Scientist: The target is a peptidyl-prolyl cis-trans isomerase, with this sequence: MTRAIMETSKGTINLDLFDQDAPKTVENFVKLSKDGFYDDLSFHRVIPNFMVQGGCPLGTGTGGPGYKIKCEINDNAHEAGSLSMAHAGKDTGGSQFFICHEAQPHLDGIHTVFGKTEDMDVVNQIAKGDKIVSVKIED

The starting binder is a 117-residue nanobody, numbered sequentially along its chain: EVQLVESGGGLVQPGGSLTLSCAASGFTFSTFRMAWYRQAPGKKRELVAYILRNGPGYYMKSVKGRFTISRDNAKNSVYLQMNSLRAEDTAVYYCAAFRNSLGLQYWGQGTLVTVSS

Which part of the target is involved?

Colleague: A surface where loops meet a helix and nearby strands. All structures and binding outcomes here are computed, and none comes from an assay.

Scientist: The start has no reliable pose, so the contacts of its CDR2 residue Tyr58 are unknown. Does Y58F leave binding unchanged?

Colleague: No, predicted binding goes down. Phenylalanine keeps the ring and drops the hydroxyl, but the pose is still too uncertain to say what that costs.

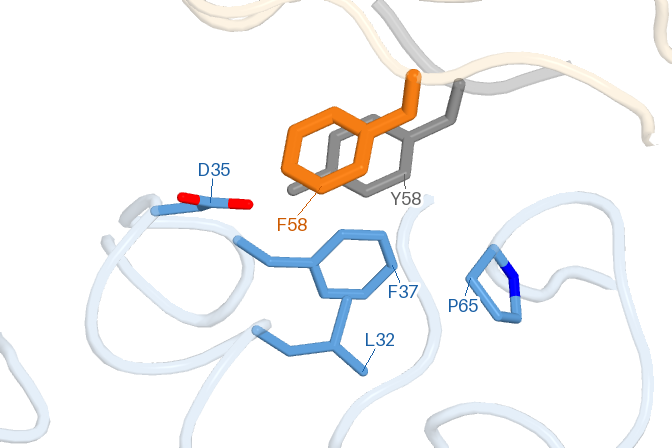
Y58F, with the old side chain gray, the new one orange, and target Leu32, Asp35, Phe37 and Pro65 blue. In every panel, a dashed line is a polar contact in that particular model; some don't hold up in repeat predictions, and the text doesn't count them.

Scientist: Characterise the outcome of L52R, at another CDR2 position with unknown partners.

Colleague: Impaired binding is predicted. A hydrophobic side chain becomes long and charged, with no dependable pose to explain the loss.

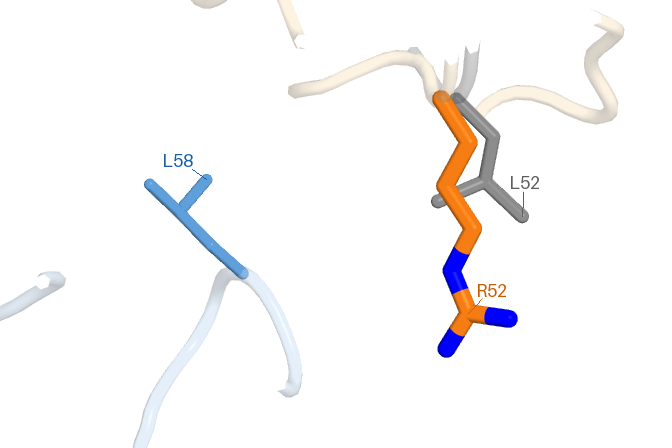
L52R near target Leu58, with the old binder laid onto the new pose.

Scientist: Is Y59V, also in the unplaced CDR2, expected to increase affinity?

Colleague: No, a decrease is expected. Valine is much smaller than tyrosine, but neither has contacts that can be assigned.

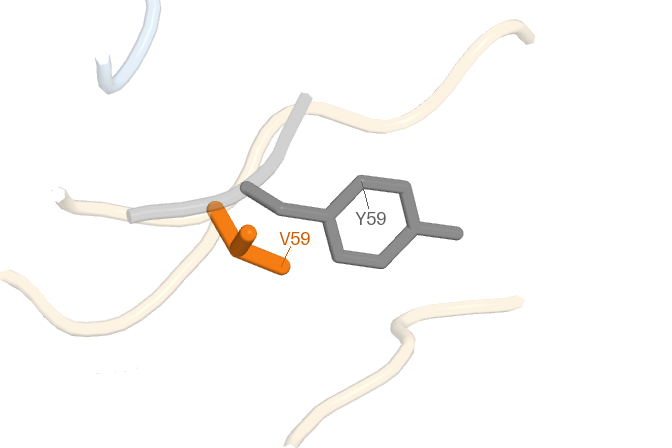
Y59V, with no target residue close enough to draw.

Scientist: Would Y58R, trading the binder's aromatic ring for a positive charge, be considered affinity-maturing?

Colleague: No, it erodes predicted affinity. The binder's placement stays unresolved, and so does the cause.

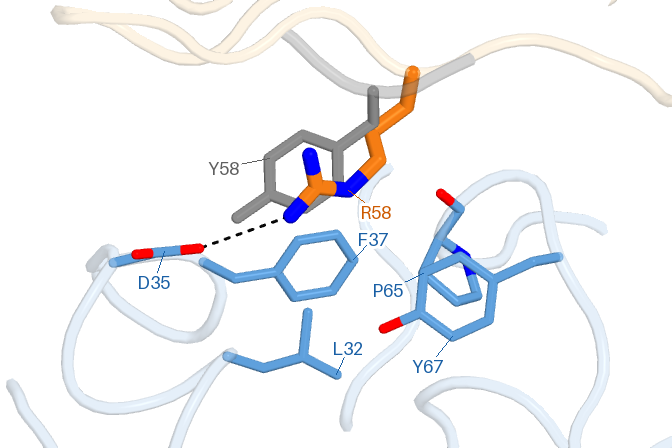
Y58R with target Leu32, Asp35, Phe37, Pro65 and Tyr67.

Scientist: Arg53 in CDR2 has no known partner either. Does R53N leave binding unchanged?

Colleague: No, modelled binding falls. Losing charge or reach might matter, though there is no trustworthy pose to check.

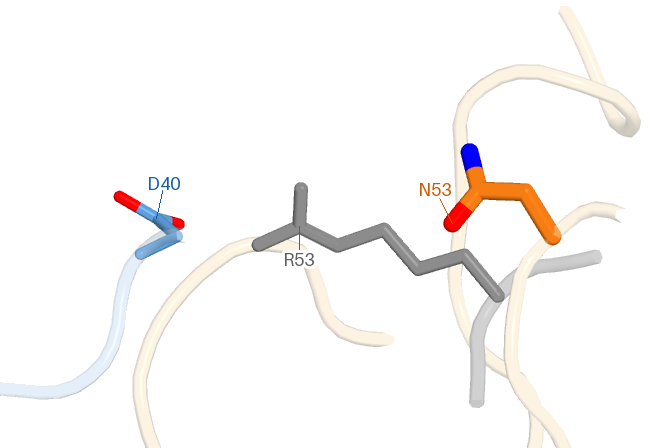
R53N with target Asp40.

Scientist: Characterise Y58N, which puts a small amide in place of that CDR2 tyrosine.

Colleague: Binding is predicted to suffer, again without interpretable contacts. The start remains the running best.

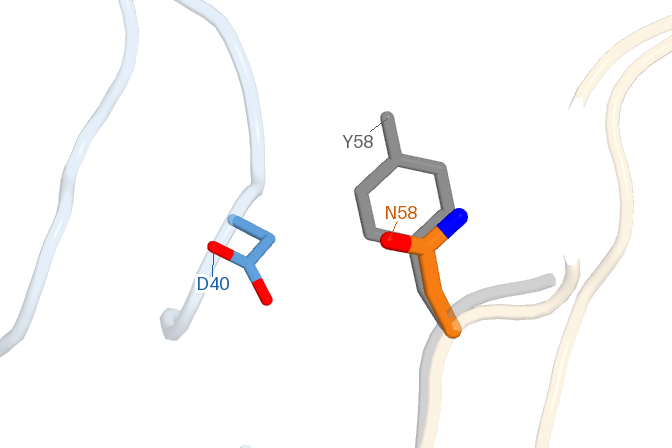
Y58N near target Asp40, with the old binder laid onto the new pose.

Scientist: In CDR3, Asn100 also lacks defined contacts. Is N100V expected to increase affinity?

Colleague: Yes, a large increase is expected, and this becomes the running best. The binder now has a credible pose, in which Val100 lies against target Leu41 and Leu58 while its backbone hydrogen-bonds to target Asp40. A compact nonpolar side chain probably suits those leucines better than an amide, which is costly to strip of water.

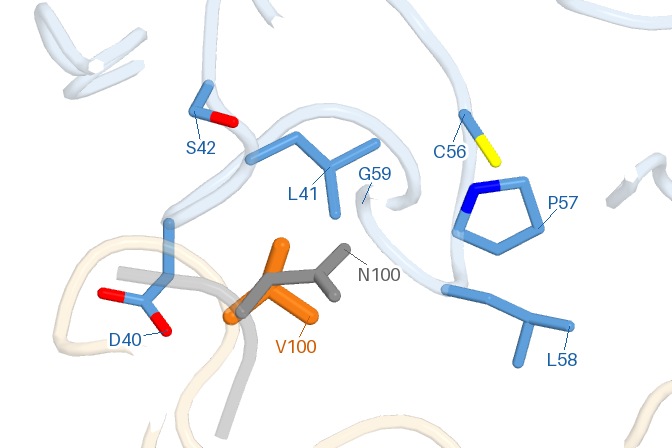
N100V with target Asp40, Leu41 and Leu58.

Scientist: With Val100 carried forward, binder Tyr58 touches target Leu32, Phe37 and Pro65 and hydrogen-bonds to Asp35. Would Y58N mature affinity in this setting?

Colleague: No, it sharply erodes predicted affinity, and the pose becomes uncertain. Asparagine likely cannot cover the hydrophobic patch and reach the aspartate as tyrosine does.

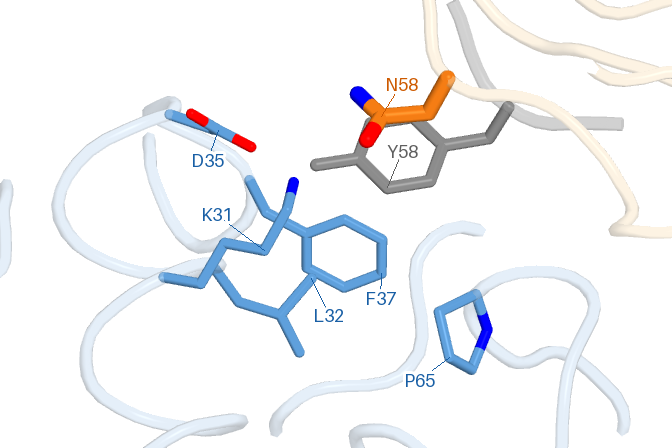
Y58N with target Leu32, Asp35, Phe37 and Pro65.

Scientist: Gly55 in CDR2 only grazes target Asp35. Does G55S leave binding unchanged?

Colleague: No, computed binding goes down. Serine still only brushes Asp35. Binder Leu47, Tyr50 and Phe98 gain contact with target Leu58, but binder Arg53 loses its salt bridge to target Asp39, and binder Arg99 its packing against target Asp40. Glycine may allow a loop shape that serine disturbs.

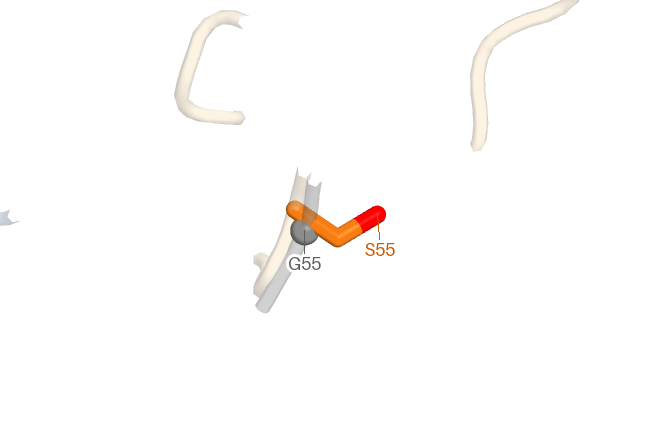
G55S, with no target residue near enough to show.

Scientist: Binder Val100 rests against target Leu41 and Leu58. Characterise the outcome of V100K.

Colleague: Severely impaired binding is predicted, with no reliable pose. A long, charged side chain presumably fits poorly against the leucines, even with target Asp40 nearby.

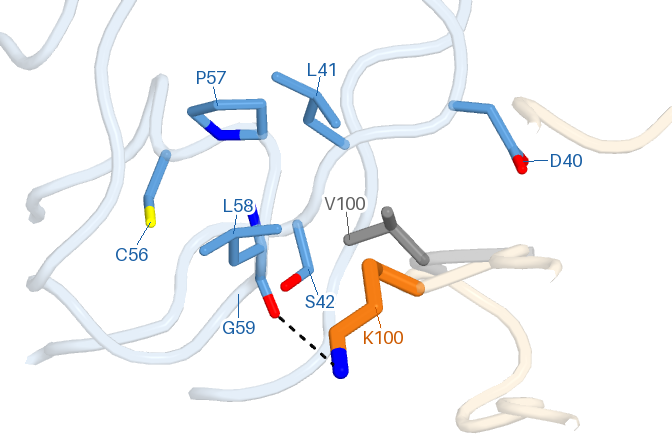
V100K with target Asp40, Leu41 and Leu58.

Scientist: Binder Tyr58 combines ring packing with a hydrogen bond to target Asp35. Is Y58W expected to increase affinity?

Colleague: No, a large decrease is expected, and the pose is no longer clear. Tryptophan is bulkier and lacks the hydroxyl. Together with the earlier substitutions here, that suggests both ring size and hydroxyl matter.

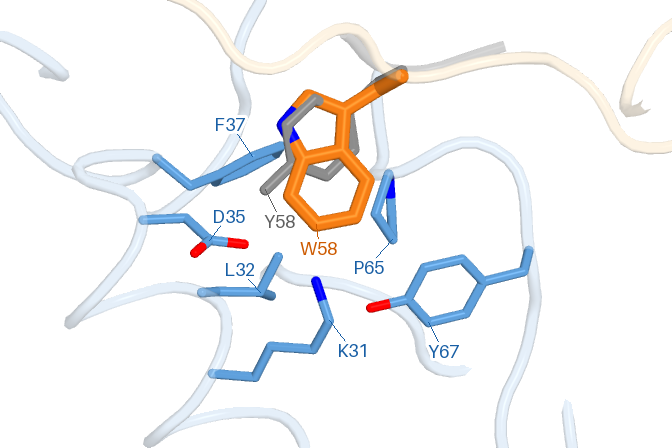
Y58W with target Leu32, Asp35, Phe37 and Pro65.

Scientist: V100L keeps the binder hydrophobic where valine meets the two target leucines and Asp40. Would it be affinity-maturing?

Colleague: No, predicted affinity erodes badly. Leucine still touches target Leu58 but loses Leu41 and the backbone bond to Asp40. Binder Arg99 is no longer close to the like-charged target Lys131, yet that does not compensate. Leucine seems too long to let the loop seat closely.

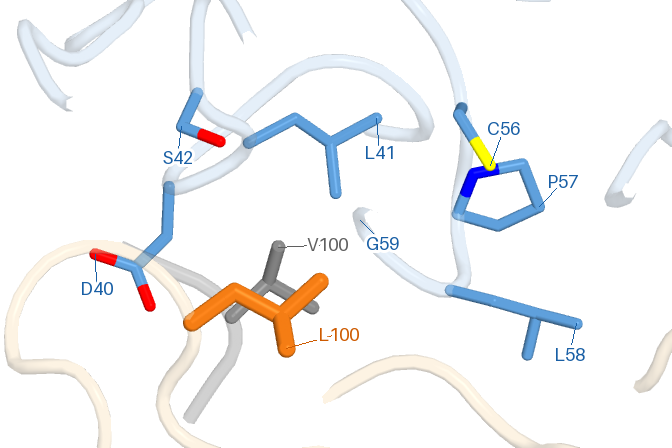
V100L with target Asp40, Leu41 and Leu58.

Scientist: Gln105 in CDR3 makes no consistent contact with the target. Does Q105R leave binding unchanged?

Colleague: No, predicted binding goes up, and the running best is now N100V+Q105R. Arginine hydrogen-bonds to the backbone of target Leu58, probably because it reaches farther than glutamine.

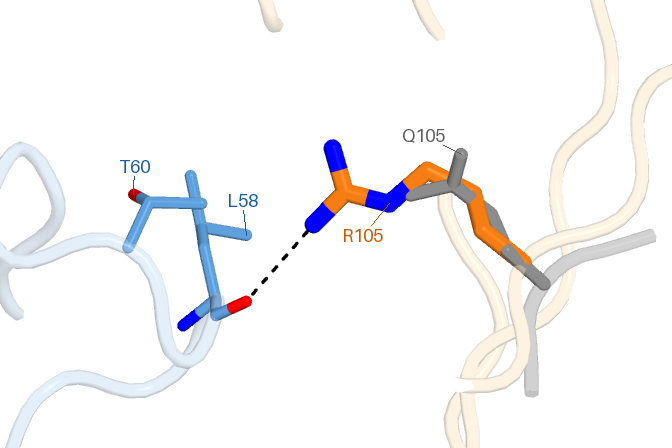
Q105R with target Leu58 and Thr60.

Scientist: Tyr50 in CDR2 lies against target Phe37 and Pro57 and hydrogen-bonds to the Gly64 backbone. Characterise the Y50Q step.

Colleague: Predicted binding is essentially unchanged, so tyrosine stays. Glutamine keeps the Phe37 contact and the Gly64 bond but loses Pro57. Binder Arg33 shifts its packing from target Leu41 to Pro57, and binder Tyr58 adds packing against target Asp35. The ring may be dispensable when another side chain supplies the hydrogen bond.

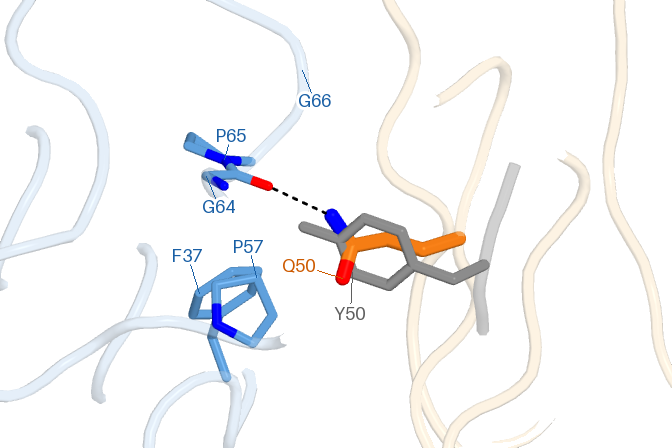
Y50Q with target Phe37, Pro57 and Gly64.

Scientist: Arg33 in CDR1 hydrogen-bonds to the backbone of target Phe37 and Asp39 and leans on Leu41. Is R33I expected to increase affinity?

Colleague: No, a steep decrease is expected, without a dependable pose. Isoleucine's side chain cannot donate hydrogen bonds to backbone carbonyls, so an anchor is probably lost.

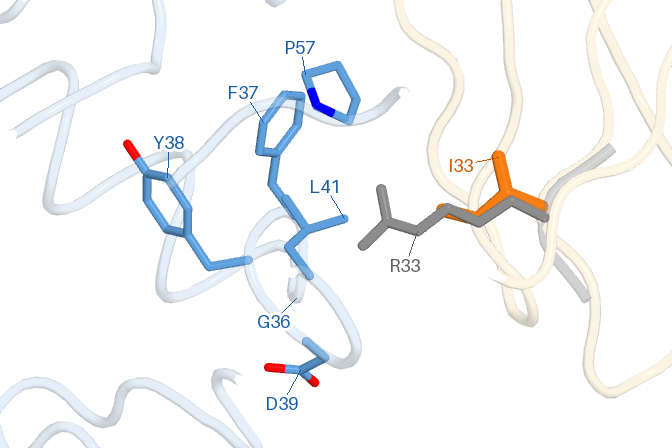
R33I with target Phe37, Asp39 and Leu41.

Scientist: Phe98 in CDR3 has no lasting target contact. Would F98V count as affinity-maturing?

Colleague: Yes, it matures predicted affinity and joins the running best. Val98 touches target Leu58, as do binder Arg33 and Tyr50 now, and Arg33 adds a hydrogen bond to the target's Pro57 backbone. Removing the bulky ring may let this target loop settle closer.

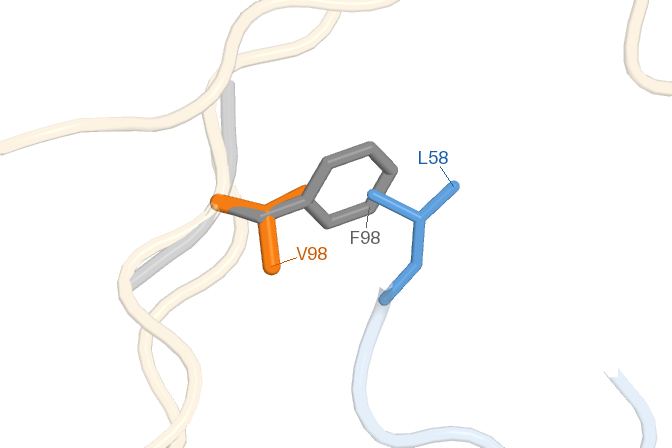
F98V with target Leu58.

Scientist: Ser101 in CDR3 contacts target Asp40 and Lys131, and hydrogen-bonds to Asp40 through both backbone and side chain. Does S101L leave binding unchanged?

Colleague: No, modelled binding drops sharply. Leucine touches target Asp40, Ser42 and Lys131 but makes neither hydrogen bond. Binder Arg53 gains a salt bridge to target Asp40, while binder Arg33 loses target Pro57 and Leu58, and binder Leu47 also loses Leu58. Nonpolar bulk apparently cannot replace serine's close polar fit.

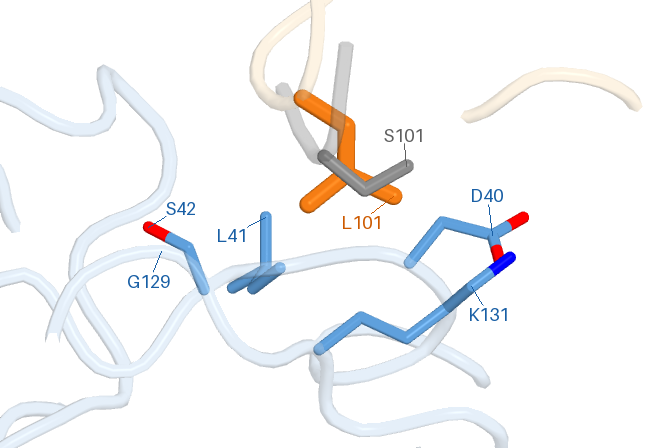
S101L with target Asp40, Ser42 and Lys131.

Scientist: Binder Val100 now touches target Leu41, Leu58 and Gly59, with its backbone bonded to Asp40. Characterise V100T.

Colleague: Strongly impaired binding is predicted. Threonine keeps those packing partners, and the hydrogen bond now goes to the Asp40 backbone. Binder Arg33 loses its bond to target Pro57, and both it and Tyr50 lose target Leu58. Since threonine has nearly valine's shape, the likely cost is a hydroxyl in a hydrophobic spot.

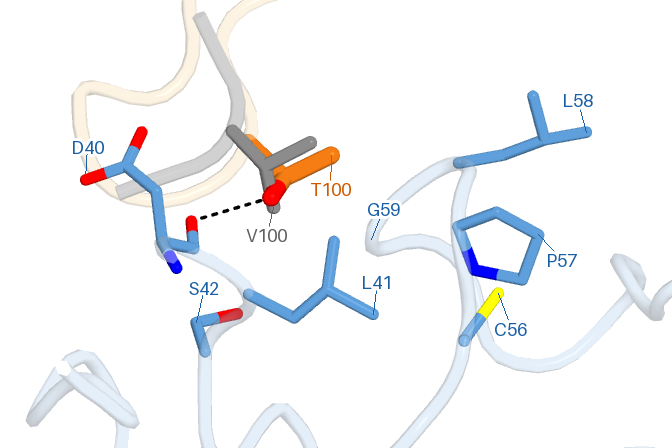
V100T with target Asp40, Leu41, Leu58 and Gly59.

Scientist: Which design ranks best overall?

Colleague: F98V+N100V+Q105R, which has a confidently modelled interface and is predicted to bind far better than the start: EVQLVESGGGLVQPGGSLTLSCAASGFTFSTFRMAWYRQAPGKKRELVAYILRNGPGYYMKSVKGRFTISRDNAKNSVYLQMNSLRAEDTAVYYCAAVRVSLGLRYWGQGTLVTVSS

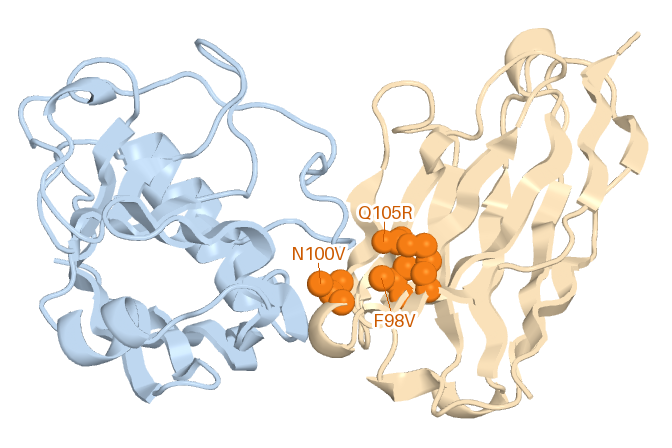
The final complex, with the target pale blue, the binder pale orange, and side chains that differ from the start as orange spheres.

Scientist: What does this target want from a binder?

Colleague: The predictions favor compact hydrophobic packing around target Leu41 and Leu58, surrounded by hydrogen bonds. On the binder, that means valine at 100 and valine over phenylalanine at 98. Arginines at 33 and 105 reach the target backbone, Ser101 pairs with target Asp40, and Tyr58 covers the patch around target Phe37 while bonding to Asp35. Binder position 50 accepts tyrosine or glutamine.

They also favor keeping binder Gly55, along with Leu52, which lies against target Phe37, and Arg53, which pairs with target Asp39. The evidence for those two, as for binder Tyr59, comes from variants with uncertain poses. The changes to avoid are extra length or polarity at 100, a branched hydrophobic residue at 33 or 101, and even aromatic replacements for Tyr58.